# A minibinder against a DUF7660 domain

The surface this binder covers is a helical patch of tyrosines and isoleucines, bordered by acidic side chains and by both ends of the target's chain. The target is a DUF7660 domain-containing protein from Bacteroidota, and the sequence shown may be just one domain of it. The binder is a 92-residue helical minibinder. All structures and outcomes here come from computation, not from experiment.

Target sequence: MGNNTLPEEVTDRKSFVEFCNSLRTEFNADNDSWKNNTLSTFLEALESYANDIQGYYNNNHLGINADIPTWRTFAAILRGASIYE

Starting binder: MEEFRRLRREFLRLYRAAISRPDFSAEAKARLRRQGERAIAQSERVLRRVEAAGGRDPALLRELVELAIYNLEVLHVAVGRAEREEAERRAQ

Predicted starting complex, target first:
């Protein structure tokens, strides 16, 4: 599994576990590559990205409702939180 | 490489448009610039590795494309936030 597993490939619990491993591996290899590389900054970014992601889906007509909990959306939010400001 | 170039063109078009928005606050534009500059620098670093391998390392090529997709998505989310902030400001 590569460092940049795409959220759209995350469709079930197994692929979500693999995605989480990919994130951890990336962070451990070079934690300075993440803007949000402390627990506090990551959690703040997680909150912000989760709040903001529906606007992106709406504005780009993707037909994704972030209020429906899906593995895809959880993965997208986790991935975005690493660098979102 | 074709996919990466397509994604990079789309990213730069969105980025340049976003930081030129006269209706976004200076703070929002500064935030967007920091976000976009980090993304550009990341992509350039991976691209140099792809070029050093002569474009023949499939894992590096996949990494480059996945990074481009990821950064484009994050930029869209960031622009959407700036648009929401502007809409909230107009409603006051």
């Amino acid at each position: 599994m590569g460092n940049n597993t795409l959220p759209e490939e995350v469709t079930d619990r197994k692929s979500f576990v693999e995605f989480c491993n990919s994130l951890r591996t990336e962070f451990n290899a070079d934690n300075d590559s993440w803007k949000n590389n402390t627990l506090s900054t990551f959690l703040e970014a997680l909150e912000s990205y989760a709040n903001d992601i529906q606007g992106y889906y709406n504005n780009n007509h993707l037909g994704i409702n972030a209020d429906i909990p899906t593995w895809r959306t959880f993965a997208a939010i986790l991935r975005g939180a690493s660098i979102y400001e | 490489m074709e996919e990466f170039r397509r994604l990079r063109r789309e990213f730069l078009r969105l980025y340049r448009a976003a930081i030129s928005r006269p209706d976004f606050s200076a703070e929002a534009k500064a935030r967007l610039r920091r976000q976009g500059e980090r993304a550009i620098a990341q992509s350039e670093r991976v691209l140099r590795r792809v070029e050093a391998a002569g474009g023949r390392d499939p894992a590096l090529l996949r990494e480059l494309v996945e990074l481009a997709i990821y950064n484009l998505e994050v930029l869209h989310v960031a622009v959407g936030r700036a648009e929401r902030e502007e809409a909230e400001r107009r409603a006051q």

At the start, the binder's third helix lies across the target's Tyr49, Asp52, Ile53, Tyr56 and Ile83, while its second helix meets the C-terminal tail, which ends at Glu85. Each mutant carries one change to the binder and is compared with the working design, the best so far.

## Along the binder's third helix

What happens on changing glutamate 66 to methionine?

Result: Predicted binding is improved, and the change is kept. Glu66 rests on the target's Leu6, with its negative charge near the target's Glu9. Methionine lies along Asn4, Thr5 and Leu6 of that N-terminal loop, so the gain plausibly comes from less repulsion and a greasier partner for the leucine. The binder's Tyr70 also trades its hydrogen bonds to the target's Arg79 and Ser82, and its contact with Ile83, for contacts with Thr5 and Pro7.

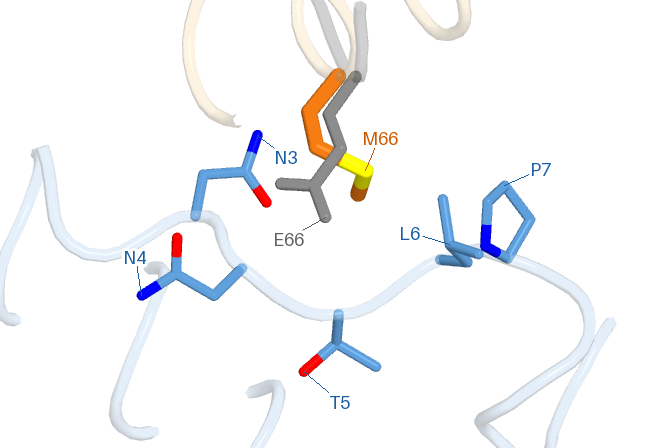
Glutamate 66 to methionine beside the target's Asn3 to Pro7, with the old side chain in gray, the new one in orange and target residues in blue. Dashes in these pictures mark polar contacts in a single prediction; the text follows the consensus of the predictions, so the two can differ.

How does the design respond to changing asparagine 71 to threonine?

Result: The mutant comes out ahead in the prediction and becomes the working design. Both side chains only graze the target's Ile83. The binder's neighboring Tyr70 returns to Ile83 and lets go of Thr5 and Pro7, which suggests an indirect benefit.

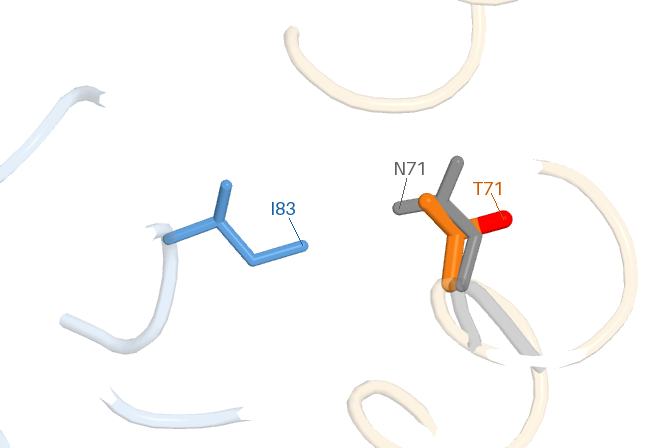
Asparagine 71 to threonine, near the target's Ile83.

What is the effect of changing histidine 76 to tyrosine?

Result: Predicted binding is essentially unchanged, and His76 stays. Histidine lies against the target's Tyr56 and hydrogen-bonds to its Asn60. Tyrosine packs against both but lacks the hydrogen bond, so extra ring surface may offset the lost polar contact.

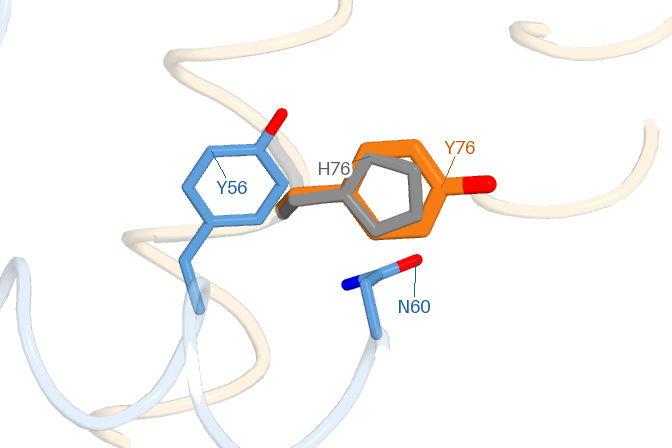
Histidine 76 to tyrosine, with the target's Tyr56 and Asn60.

## The C-terminal tail and the rim of the site

On the second helix, what follows from changing glutamine 35 to arginine?

Result: The modelled interface deteriorates sharply, so Gln35 is retained. Its amide hydrogen-bonds to the backbone of the target's Ile83 and Glu85. Arginine leans on the target's Tyr84 without making those bonds, and the binder's Arg31 and Arg34 stop packing against Glu85. A positive charge near the acidic tail seems a poor substitute for an amide that fits its backbone.

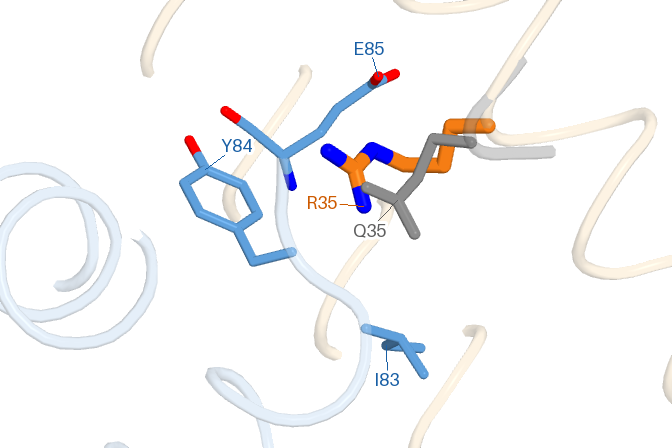
Glutamine 35 to arginine, beside the target's Ile83, Tyr84 and Glu85.

How does changing leucine 67 to alanine play out?

Result: This mutant outperforms the working design in silico and replaces it. Neither residue makes a lasting contact with the target. Elsewhere, the binder's Arg38 gains a hydrogen bond to the target's Asn36 and its Arg45 settles against Ser33, while its Arg31 loses packing with Glu85. The smaller side chain may let the binder's helices sit differently, though that is an inference.

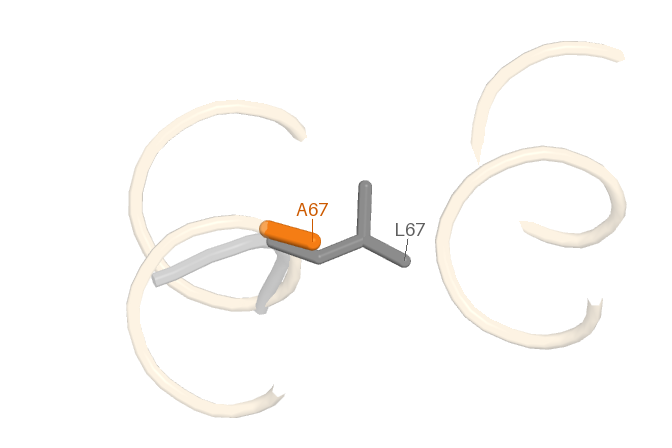
Leucine 67 to alanine, with no target residue near enough to be drawn.

With Ala67 in place, what comes of changing histidine 76 to tyrosine?

Result: The two designs are again about level in the prediction, and histidine remains. As before, tyrosine keeps the contact with the target's Tyr56 and packs against Asn60 in place of hydrogen-bonding to it.

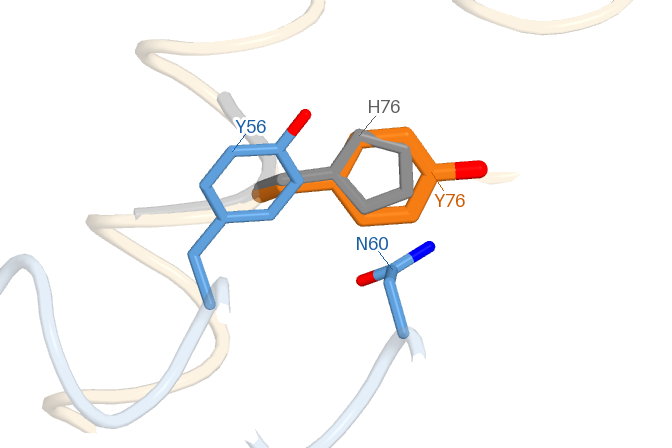
Histidine 76 to tyrosine in the Ala67 design, with the target's Tyr56 and Asn60.

What does changing arginine 45 to tyrosine do?

Result: The mutant is comparable by the score and is not adopted. Arg45 forms a salt bridge with the target's Asp30 and rests on Ser33. Tyrosine reaches both, offering Asp30 a hydrogen bond, so a charge does not appear essential here.

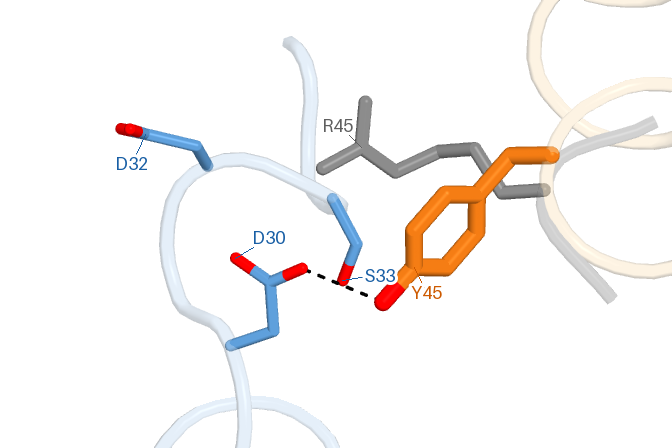
Arginine 45 to tyrosine, with the target's Asp30, Asp32 and Ser33.

How does the design fare on changing glutamate 63 to alanine?

Result: Predicted binding holds steady, and the working design stands. Glu63 touches the target's Gly2, whereas alanine only brushes Asn4. This contact at the very start of the target's chain appears to contribute little.

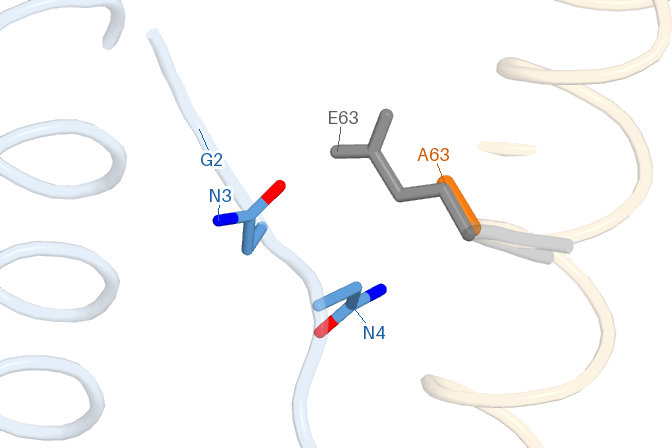
Glutamate 63 to alanine, near the target's Gly2, Asn3 and Asn4.

## Polar contacts around the acidic residues

What is the outcome of changing arginine 81 to glutamine?

Result: The mutant is far inferior by the score and is dropped. Arg81 lies against the target's Asp52 and forms a salt bridge with it. Glutamine is shorter and neutral, and with it the binder cannot be placed reliably on the target. Its new contacts are therefore unknown, but losing the charge pair is a likely cause.

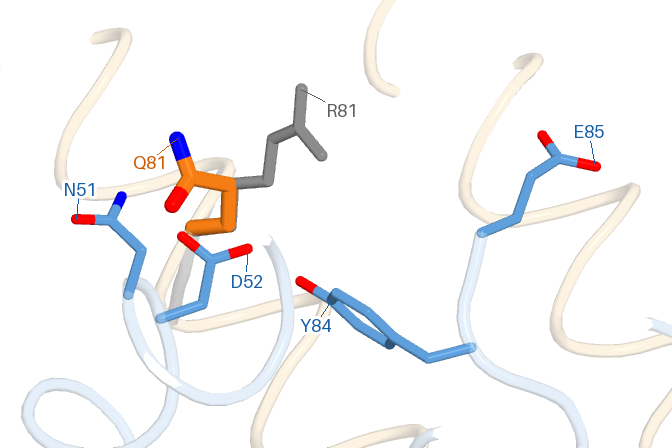
Arginine 81 to glutamine, with the mutant overlaid on the working design's pose beside the target's Asn51, Asp52, Tyr84 and Glu85.

What about changing arginine 45 to glutamine?

Result: Predicted binding is reduced, so Arg45 stays. Glutamine makes only glancing contact with the target's Asp30 and Ser33. Since arginine and tyrosine both engage these residues and fare alike, the position seems to need enough reach to deliver a hydrogen-bond donor to Asp30.

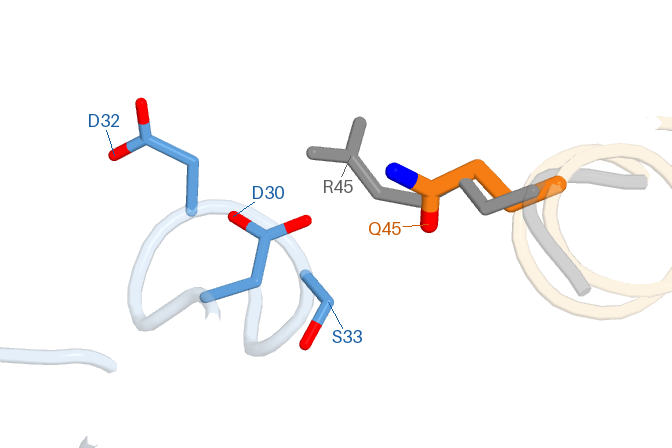
Arginine 45 to glutamine, with the target's Asp30, Asp32 and Ser33.

Where does changing arginine 81 to histidine leave the design?

Result: It comes out behind in the prediction, though by less than with glutamine, and Arg81 is kept. Histidine still packs against the target's Asp52, but a hydrogen bond replaces the salt bridge. A new hydrogen bond from the binder's Glu73 to the target's Tyr49 does not make up the difference. Both replacements at 81 suggest that Asp52 is best met by a long, positive side chain.

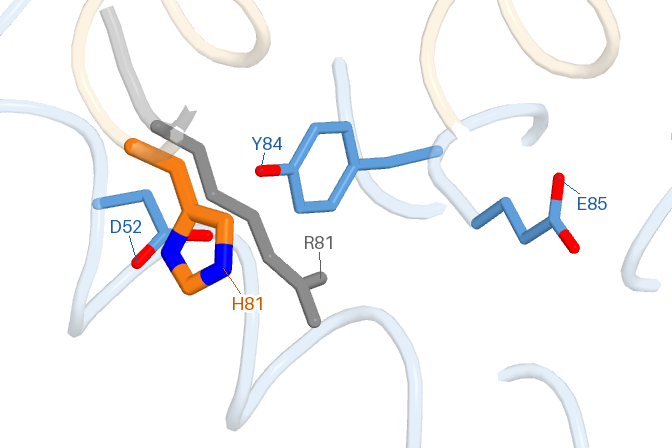
Arginine 81 to histidine, with the target's Asp52, Tyr84 and Glu85.

What results from changing glutamine 35 to histidine?

Result: The mutant underperforms in silico and is set aside. The ring rests on the target's Tyr84 and Glu85 but, like arginine, misses glutamine's backbone hydrogen bonds, which points to those bonds as this position's main job. Further along the helix, the binder's Arg38 loses its bond to the target's Asn36, and its Arg45 parts from Asp30 and Ser33.

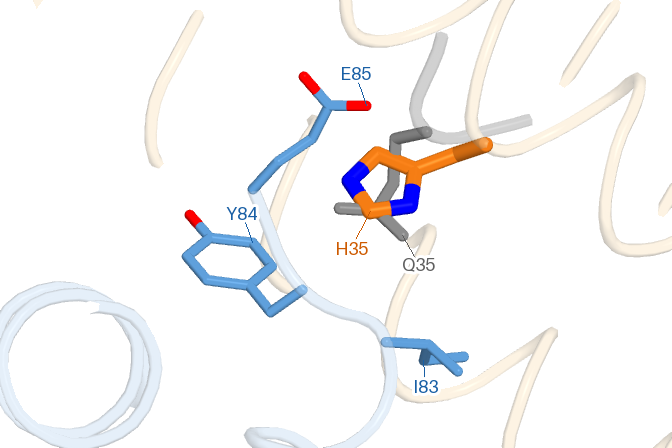
Glutamine 35 to histidine, beside the target's Ile83, Tyr84 and Glu85.

## The hydrophobic patch and its surroundings

How does the interface take changing valine 74 to leucine?

Result: Predicted binding is greatly reduced, and Val74 remains. Valine sits among the target's Tyr49, Ile83 and Tyr84. Leucine keeps these partners, reaches Gly80 and adds a backbone hydrogen bond with Tyr49, but the binder shifts on the target. Some contacts form elsewhere, while the binder's Gln35 loses its bond to the Ile83 backbone and its Arg38 the bond to Asn36. The larger side chain probably cannot fit without displacing the binder.

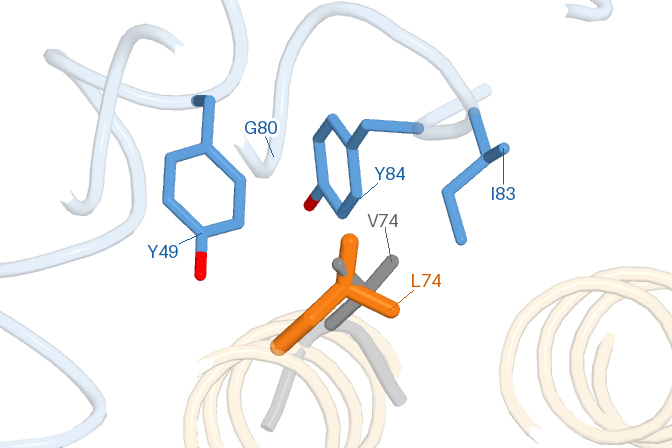
Valine 74 to leucine, among the target's Tyr49, Gly80, Ile83 and Tyr84.

What is the effect of changing glutamate 63 to lysine?

Result: The prediction shows no real difference, and Glu63 stays. Like alanine, lysine gives up the target's Gly2 and only skims Asn4. Negative, neutral and positive side chains all fare alike at this peripheral position.

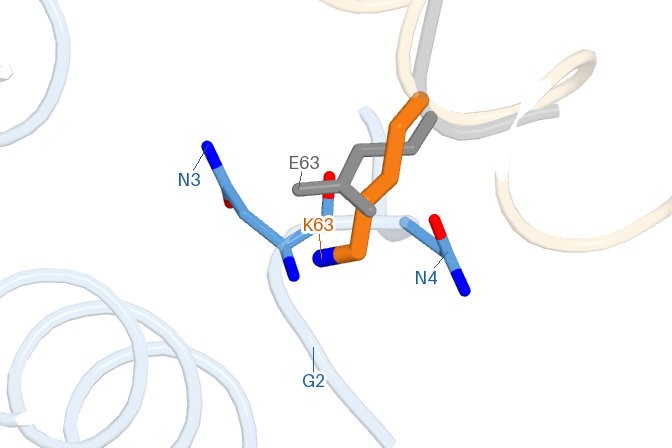
Glutamate 63 to lysine, near the target's Gly2, Asn3 and Asn4.

What happens on changing isoleucine 69 to glutamine?

Result: The mutant roughly ties by the score and is not carried forward. Glutamine lies against the target's Leu6 as isoleucine does, perhaps using the nonpolar stretch of its side chain. The binder's Met66 picks up the target's Thr5 and its Arg45 bonds to the Asp32 backbone, with no net predicted gain.

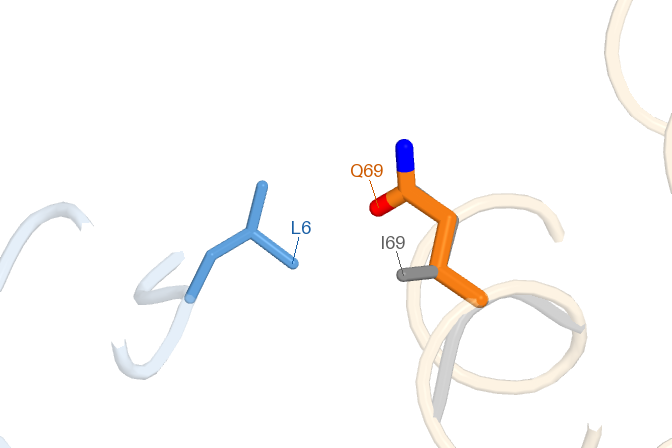
Isoleucine 69 to glutamine, against the target's Leu6.

How does the design fare on changing valine 77 to isoleucine?

Result: It falls far behind in the prediction, so Val77 is retained. Both residues contact the target's Tyr49, Asp52, Ile53, Tyr56 and Tyr84. With isoleucine, the binder gains contacts to Glu85, but its Val74 leaves the target's Tyr84, its His76 loses the bond to Asn60 and its Arg45 the salt bridge to Asp30. One extra carbon may be too much for so enclosed a site.

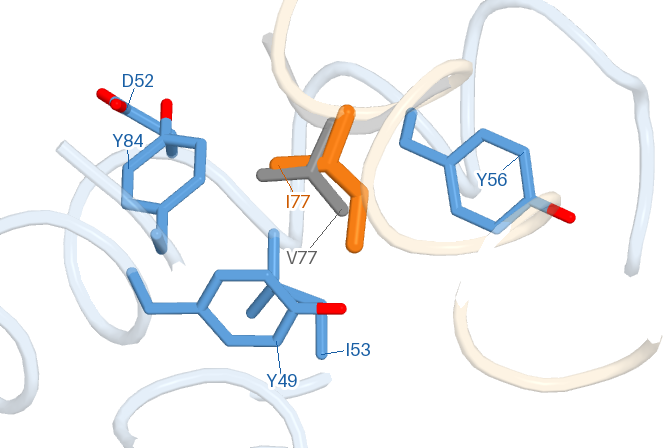
Valine 77 to isoleucine, surrounded by the target's Tyr49, Asp52, Ile53, Tyr56 and Tyr84.

What follows from changing glutamate 73 to methionine?

Result: The mutant underperforms badly in silico and is discarded. Glu73 packs against the target's Tyr56, whereas methionine only grazes Glu8, Tyr49 and Tyr56. The lost packing may contribute, but the contacts do not fully explain so large a drop.

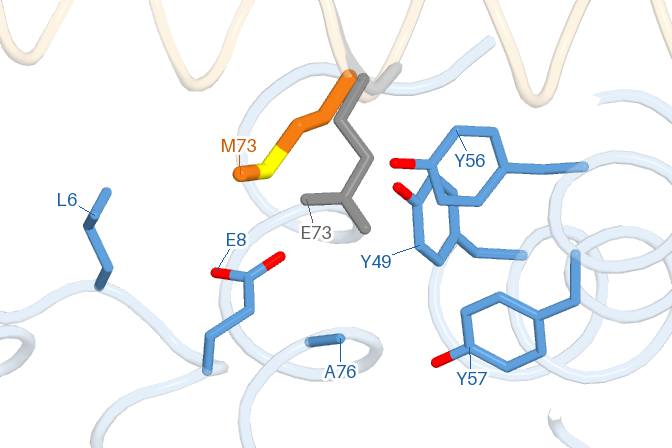
Glutamate 73 to methionine, with nearby target residues including Glu8, Tyr49 and Tyr56.

What does changing alanine 39 to leucine do?

Result: The modelled interface deteriorates, and Ala39 stays. Alanine hardly reaches the target's Ile83, while leucine packs against it. However, the binder's Arg38 loses hydrogen bonds to the target's Asn36 and Ile83 backbone and ends up near the like-charged Lys35, and its Arg45 loses the salt bridge to Asp30. The added bulk seems to unsettle more than the new packing, and new hydrogen bonds to the target's Ser33 and Ser82, can repay.

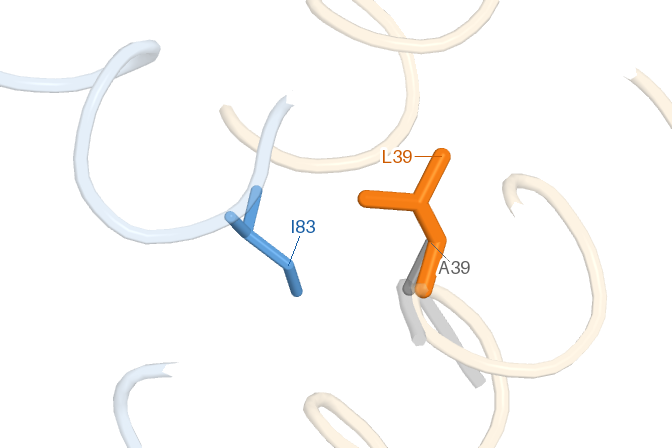
Alanine 39 to leucine, next to the target's Ile83.

## What the target's surface wants

The best design overall carries glutamate 66 to methionine, asparagine 71 to threonine and leucine 67 to alanine. It is far superior to the starting binder by the score, and its interface is predicted with confidence.

Final binder: MEEFRRLRREFLRLYRAAISRPDFSAEAKARLRRQGERAIAQSERVLRRVEAAGGRDPALLRELVMAAIYTLEVLHVAVGRAEREEAERRAQ

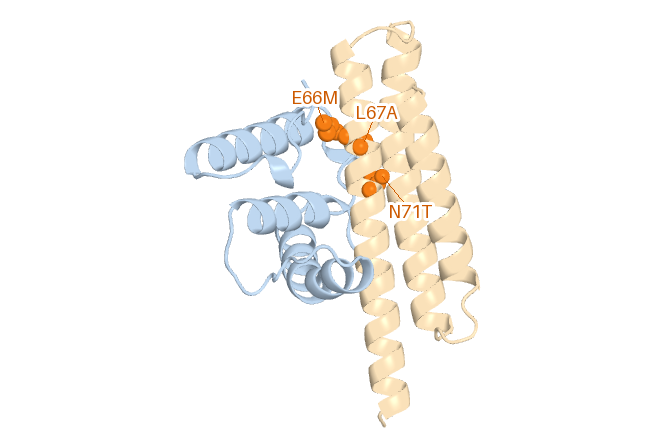
The final complex, with the target in pale blue, the binder in pale orange and the side chains that differ from the start as orange spheres.

The predictions favor small, branched hydrophobic residues at the center: the binder's Val74 and Val77 against the target's Tyr49, Ile53, Ile83 and Tyr84, with Glu73 alongside on Tyr56. Around them, they favor Gln35 to bond with the backbone of the target's tail, Arg81 to pair with Asp52, and a long hydrogen-bond donor at 45, arginine or tyrosine, to reach Asp30. The binder's Arg34 and Arg38 also form salt bridges with the target's Glu85, and its Arg84 with Asp52, though these positions are untested.

Near the target's Leu6, the predictions prefer methionine to glutamate at binder position 66. They also favor Ala67 and Thr71, which probably act indirectly, and they tolerate the alternatives tried at 63, 69 and 76. They argue against extra bulk at 39, 74 and 77, against methionine at 73, and against giving up the backbone hydrogen bonds at 35 or the positive charge at 81.